Target, a bacterial peptidoglycan-associated protein: MKTRTCILVTAFFGLVLYAGCNRQTMKPQDTTQREIVKPAERQPAEQPRQPVVETETRTEPRTTALSFENIHFDFDKYNLKPEAMEILAKHATVLKANPEVKIVIEGHCDERGTIEYNLALGEKRAGAARDYLLRMGIASQRISTISYGKERPLDTNHTAEAWAKNRRAVFVVTR

Starting design, a 74-residue minibinder: QPGRLSKEELERIFARFLRRLRAEDFANGKTEEAAREYAEPAEKDPELREAYEKFKRNPFAGYRAMKDLVLRRP

Predicted starting complex, target first:
Amino acid sequence: MKTRTCILVTAFFGLVLYAGCNRQTMKPQDTTQREIVKPAERQPAEQPRQPVVETETRTEPRTTALSFENIHFDFDKYNLKPEAMEILAKHATVLKANPEVKIVIEGHCDERGTIEYNLALGEKRAGAARDYLLRMGIASQRISTISYGKERPLDTNHTAEAWAKNRRAVFVVTR
Amino acid sequence: QPGRLSKEELERIFARFLRRLRAEDFANGKTEEAAREYAEPAEKDPELREAYEKFKRNPFAGYRAMKDLVLRRP
């Protein structure tokens, strides 16, 4: 009995992600420009929307699970890693519990490559996150996207660690 | 193209605009401060002026028009 339920959940999750979101339809087809390094995510200062305000600016003290954590991407990629999907699932839960909340998803890149290339890549990153939330049942009018390309670095250092922090999508609560 | 900004110039203007535009302001249509980056340059480039005027009427459509102009300028 339990075994069949687990199998179905696993297969569904894997198949759905594989069939839909993995299609790299990056237009105009240039994920090949920059390809150096990527990594982690840390939040030294960019912070947070740790515990998200649900309805008012002081709601965060009363909420325990409302957080719109950043998600991160590998160099020159916009596919959602397993960790990113886990975070997005948490975001979907928070959004469902707070039906009046709207967000903007910001797409961000590290500094390598042209402004034009990173503008398109940031758009794809924000779009991938948006598409995942739509599939989780969040209404499309609650989500807007913007690409900042490489213009809003979280960490301005020229290191692999800084670049990994910069390759991110950020979730901003709006009204 | 006579009387047009170069692709590189458009890229830099758009980059400055993005650095000034907060996401929540964009979502709420409160874009006047960031859009000032285009006021002077739009006088020099008719396609940019068209995108800038569209942005003033509809921030989402204007953002897309400006982005597309940058991406497609030869």

The site on the target spanned a helical face (Ile115, Glu116, Leu119, Ala120, Glu123), strands (Val104, Glu106, Ser144 to Ser147, Val172, Val173) and loops (Tyr148, Glu151, Arg152, Thr174). The binder met it mainly through helices 1, 2 and 5 and the loop after helix 1. All structures and binding outcomes here were computed, and none was measured. Each mutant was made from, and compared with, the best design up to that point, called the baseline.

## Mutant 1: Leu18Met

In binder helix 1, leucine 18, which packed against target Tyr148 and Glu151, was changed to methionine. The mutant ranked worse. No reliable bound structure emerged. Methionine is hydrophobic but unbranched and more flexible, so it may have filled this space less firmly.

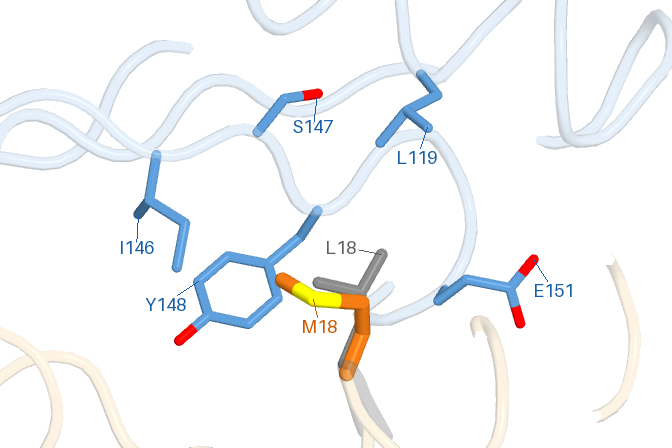
Leucine 18 (gray) to methionine (orange), with target Leu119, Ile146, Ser147, Tyr148 and Glu151 in blue. Here and below, any dashes link polar atoms that lie close in one sampled model; only those that persist from model to model count as bonds in the text.

## Mutant 2: Phe60Tyr

The mutation of phenylalanine 60 to tyrosine altered a helix 5 residue that rested on target Ser144. It was predicted to be neutral, and the baseline was kept. Tyrosine retained that contact and also reached target Val104, but its hydroxyl found no hydrogen-bond partner on the target, which may explain the lack of benefit.

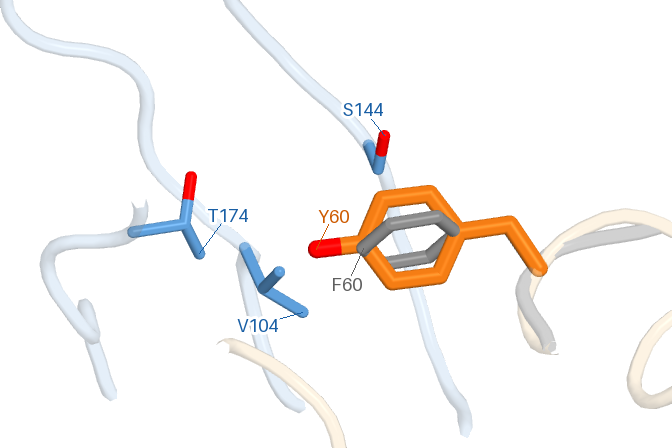
Phenylalanine 60 to tyrosine near target Val104, Ser144 and Thr174, with the earlier binder overlaid on the new pose.

## Mutant 3: Phe60Met

The same ring beside target Ser144 was replaced by mutating phenylalanine 60 to methionine. Predicted affinity stayed about level, so the change was not adopted. Methionine still lay against Ser144, and binder Leu71 gained contact with target Leu119. An aromatic ring appeared unnecessary at position 60.

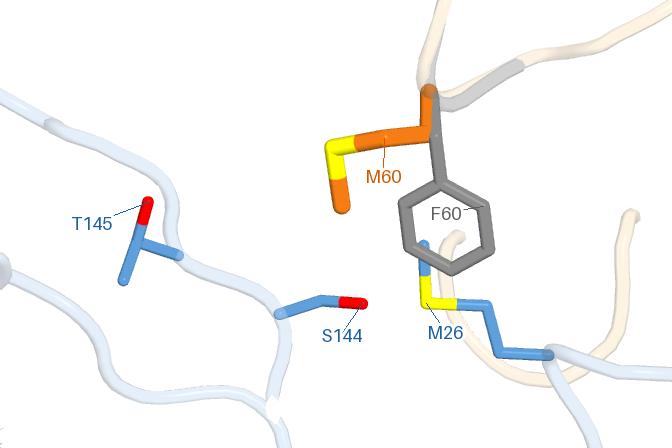
Phenylalanine 60 to methionine near target Met26, Ser144 and Thr145, with the earlier binder overlaid on the new pose.

## Mutant 4: Glu11Trp

Glutamate 11, in binder helix 1, sat close to the like charge of target Glu116 and was changed to tryptophan. This was predicted to be tolerated, without enough effect to displace the baseline. The indole ring packed on target Ile115, Glu116 and Leu119. Removing a repulsion and adding contacts might have been expected to help, but the ring's bulk possibly offset those gains.

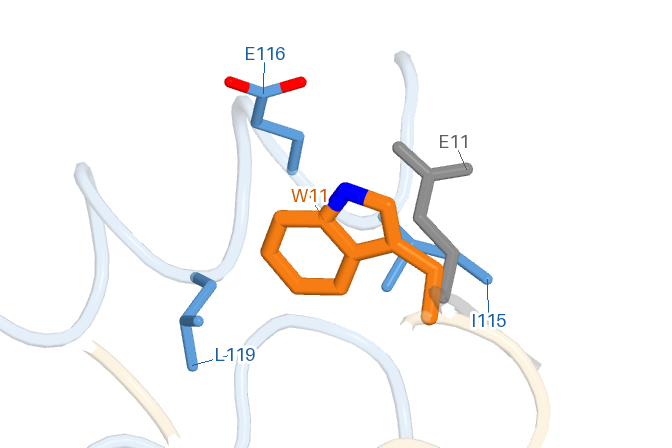
Glutamate 11 to tryptophan, with target Ile115, Glu116 and Leu119.

## Mutant 5: Leu18Ala

Changing leucine 18 to alanine shortened the binder side chain that lay against target Tyr148 and Glu151. The mutant was predicted to bind more weakly. Its position on the target was uncertain. A methyl group probably left empty much of the space that leucine had occupied.

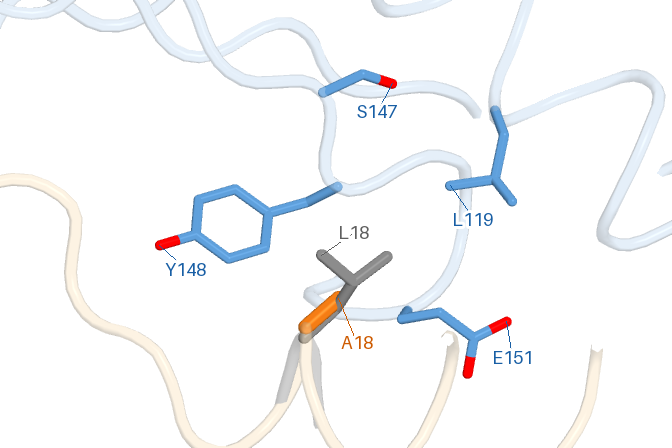
Leucine 18 to alanine, with target Leu119, Ser147, Tyr148 and Glu151.

## Mutant 6: Leu18Gln

The mutation of leucine 18 to glutamine placed an amide where the binder had packed on target Tyr148 and Glu151. Predicted affinity fell sharply. Again the modelled complex was too uncertain to interpret. Burying an amide is costly unless it finds hydrogen-bond partners, which could explain why glutamine fared worse than the nonpolar methionine and alanine.

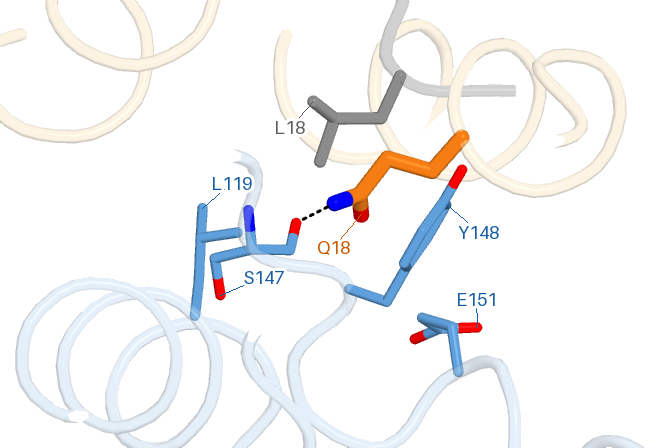
Leucine 18 to glutamine, with target Leu119, Ser147, Tyr148 and Glu151.

## Mutant 7: Glu11Ala

Mutating glutamate 11 to alanine removed the binder carboxylate next to target Glu116. The mutant ranked far better and became the baseline. Ala11 packed on target Ile115, as did binder Ala15 one turn along the helix, and binder Leu71 reached target Ala120. The salt bridge from binder Lys7 to Glu116 was lost. Since tryptophan had also removed the charge without benefit, small size probably mattered too, letting helix 1 settle against Ile115.

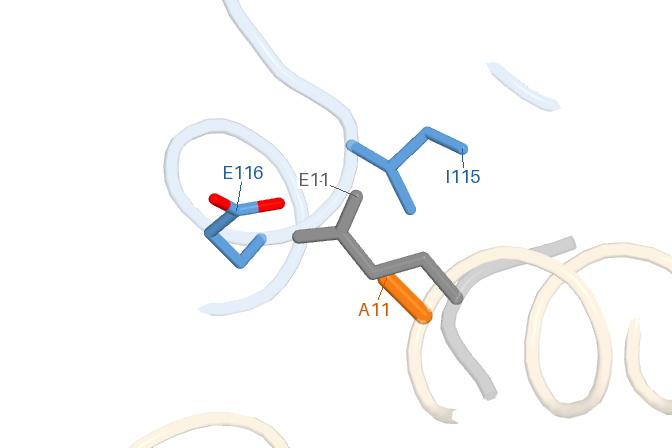
Glutamate 11 to alanine, with target Ile115 and Glu116.

## Mutant 8: Ala15Lys

In the new baseline, binder alanine 15 touched target Ile115 and Glu151; it was changed to lysine. The mutation was predicted to be strongly deleterious. Lysine lay against Glu151 without forming a salt bridge and no longer met Ile115. Binder Ala11 also lost Ile115, and binder Leu71 lost target Ala120. The long side chain seemed to undo the close fit gained with Ala11.

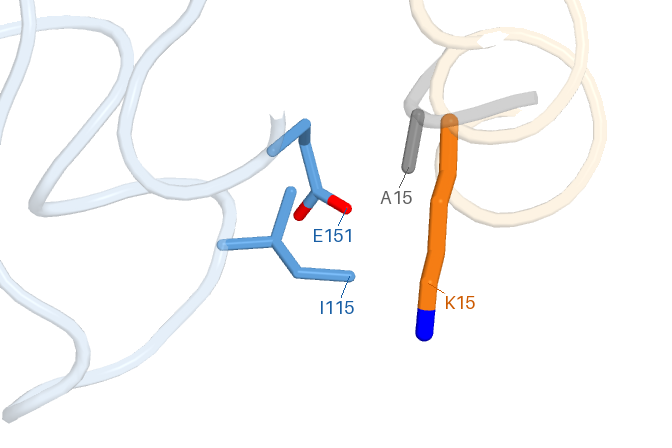
Alanine 15 to lysine, with target Ile115 and Glu151.

## Mutant 9: Val70Gln

On binder helix 5, valine 70 rested against target Leu119 in the baseline and was changed to glutamine. The mutant ranked far worse. It could not be placed on the target with confidence. A longer, polar side chain was presumably a poor partner for the hydrocarbon surface of Leu119.

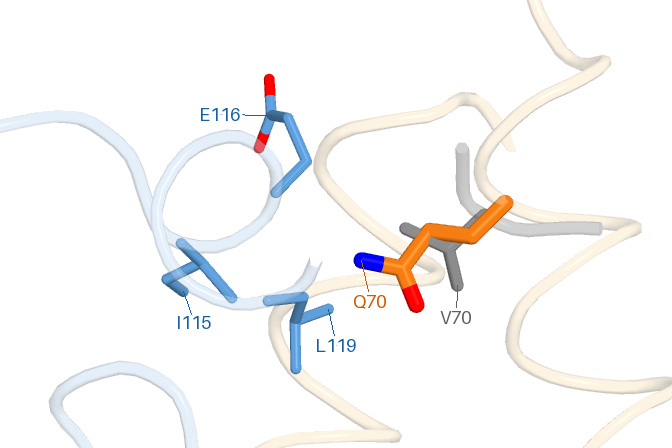
Valine 70 to glutamine near target Ile115, Glu116 and Leu119, with the mutant overlaid on the earlier design's pose.

## Mutant 10: Leu18Phe

Binder leucine 18, now packing on target Tyr148 and Glu151 and making a backbone hydrogen bond to Arg152, was changed to phenylalanine. Predicted affinity dropped steeply. The Tyr148 contact and the hydrogen bond survived, but the Glu151 contact did not, and binder Arg22 came near the like charge of Arg152. Binder Phe60 gained packing on target Ile146 and binder Tyr63 a hydrogen bond to target Glu123, without compensating. Together, the substitutions at position 18 suggested a need for leucine's shape as well as its hydrophobicity.

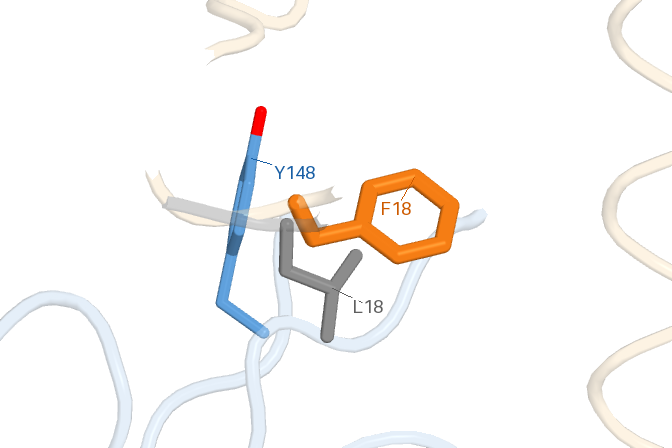
Leucine 18 to phenylalanine beside target Tyr148, with the earlier binder overlaid on the new pose.

## Mutant 11: Phe26Tyr

In binder helix 2, phenylalanine 26 lay on target Ile146 and was changed to tyrosine. This was predicted to be beneficial, and the mutant, which retained Ala11, became the baseline. The ring stayed on Ile146 while the residue gained a hydrogen bond to the backbone of target Thr145. Binder Tyr63 also hydrogen-bonded to target Glu123. The added hydroxyl probably helped by satisfying an exposed backbone group on the strand at no cost to packing.

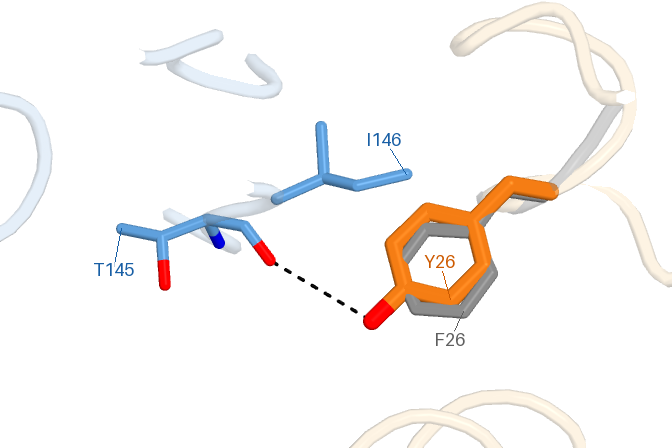
Phenylalanine 26 to tyrosine, with target Thr145 and Ile146.

## Mutant 12: Asn28Gln

Binder asparagine 28, in helix 2, had no persistent contact with the target and was changed to glutamine. The ranking hardly moved, and the baseline stood. The longer amide only grazed target Arg175, consistent with a position on the edge of the interface.

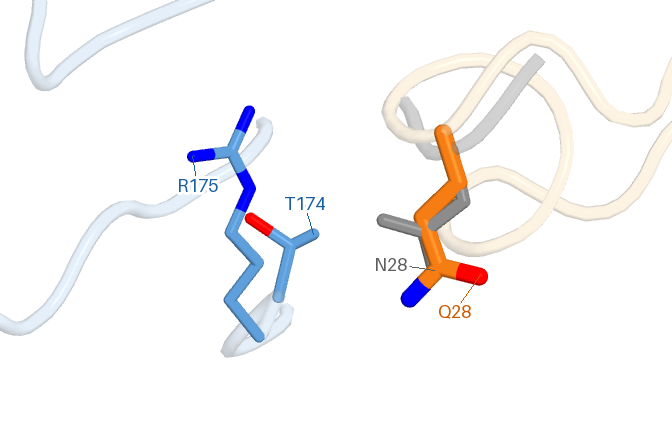
Asparagine 28 to glutamine, with target Thr174 and Arg175.

## Mutant 13: Phe55Met

The mutation of phenylalanine 55 to methionine involved a helix 4 residue that did not consistently touch the target. It was predicted to be neutral and was not carried forward. Methionine likewise stayed clear of the target, and the binder's fold apparently accommodated it.

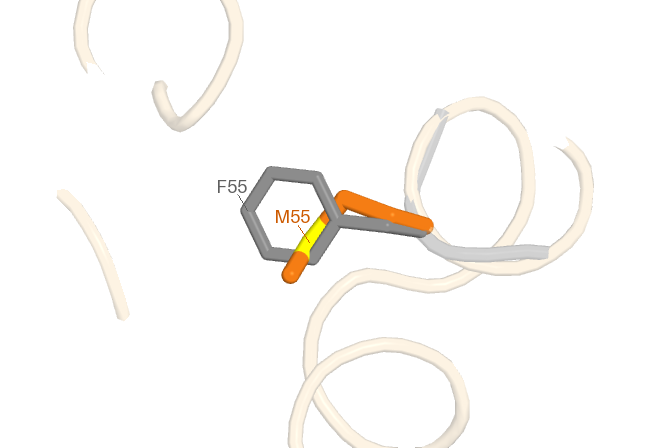
Phenylalanine 55 to methionine, with no target residue near enough to be drawn.

## Mutant 14: Val70Asn

Changing valine 70 to asparagine put a short amide at the binder's contact with target Leu119. The mutant was predicted to bind much more weakly. Asparagine only brushed target Glu116 and Leu119. Binder Tyr26 and Tyr63 lost their hydrogen bonds to target Thr145 and Glu123, respectively, although binder Leu18 gained packing on target Glu151. With both a short and a long amide disfavored, polarity seemed a likelier cause than length.

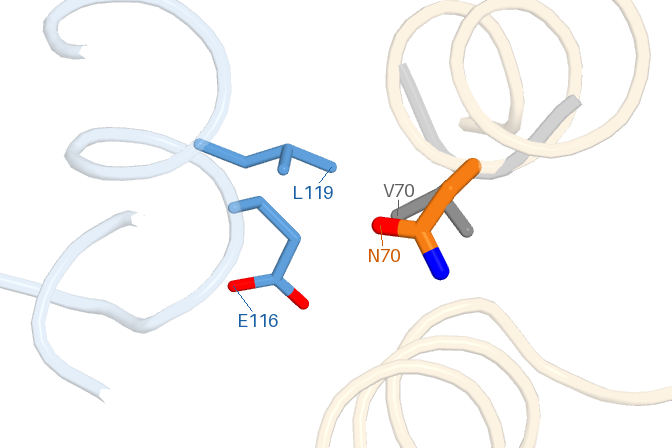
Valine 70 to asparagine, with target Glu116 and Leu119.

## Mutant 15: Tyr26Trp

Binder tyrosine 26, which packed on target Ile146 and hydrogen-bonded to the Thr145 backbone, was changed to tryptophan. The mutation was predicted to be highly damaging. Tryptophan kept the packing but lost the hydrogen bond. Nearby, binder Ala23 lost its contacts with target Val104 and Glu106 and its backbone hydrogen bond to Tyr148. New packing by binder Leu18 and Phe60 did not make up for this. Because phenylalanine had also lacked the Thr145 bond at a smaller cost, the larger ring probably disturbed the seating of helix 2.

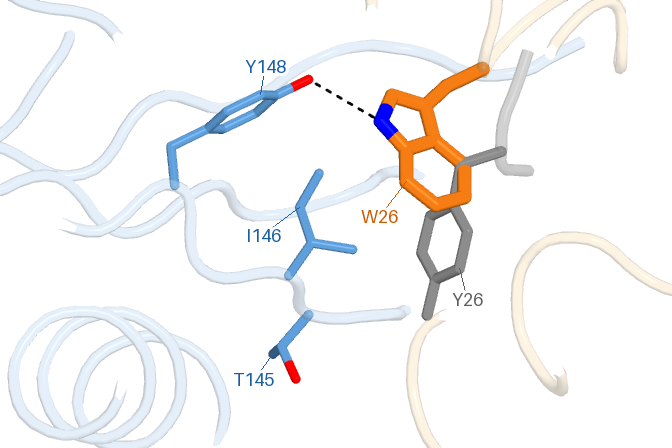
Tyrosine 26 to tryptophan, with target Thr145, Ile146 and Tyr148.

## The resulting design

The best design was mutant 11, combining glutamate 11 to alanine with phenylalanine 26 to tyrosine. It ranked far better than the starting design, and its interface was predicted with confidence.

Its sequence: QPGRLSKEELARIFARFLRRLRAEDYANGKTEEAAREYAEPAEKDPELREAYEKFKRNPFAGYRAMKDLVLRRP

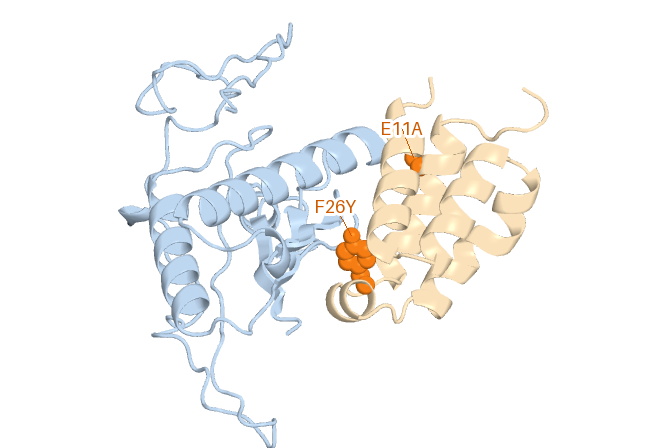
The whole final complex, with the target pale blue, the binder pale orange and the side chains that differ from the start as orange spheres.

## What the predictions favored

Against the target's helical face, the predictions favored close, nonpolar packing: alanine at binder positions 11 and 15 against Ile115, and valine at 70 against Leu119. Against target Tyr148, leucine at binder position 18 outranked every alternative tried. On the strand, they favored tyrosine at binder position 26, which both covered target Ile146 and hydrogen-bonded to the Thr145 backbone. Binder positions 28, 55 and 60 tolerated the substitutions tried, without gain.

Other modelled contacts were not probed by mutation. These included the salt bridge from binder Arg19 to target Glu151, the backbone hydrogen bonds from binder Leu21 and Ala23 to the target's Tyr148 to Arg152 loop, and the contacts of binder Phe14, Tyr63, Lys67 and Leu71 with the helical face.

The predictions disfavored an acidic binder residue beside target Glu116, lysine at binder position 15, amides at 18 or 70, and larger rings at 18 or 26. Extra contacts alone did not raise predicted affinity; the gains came with side chains that appeared to fit the available space and suit its chemistry.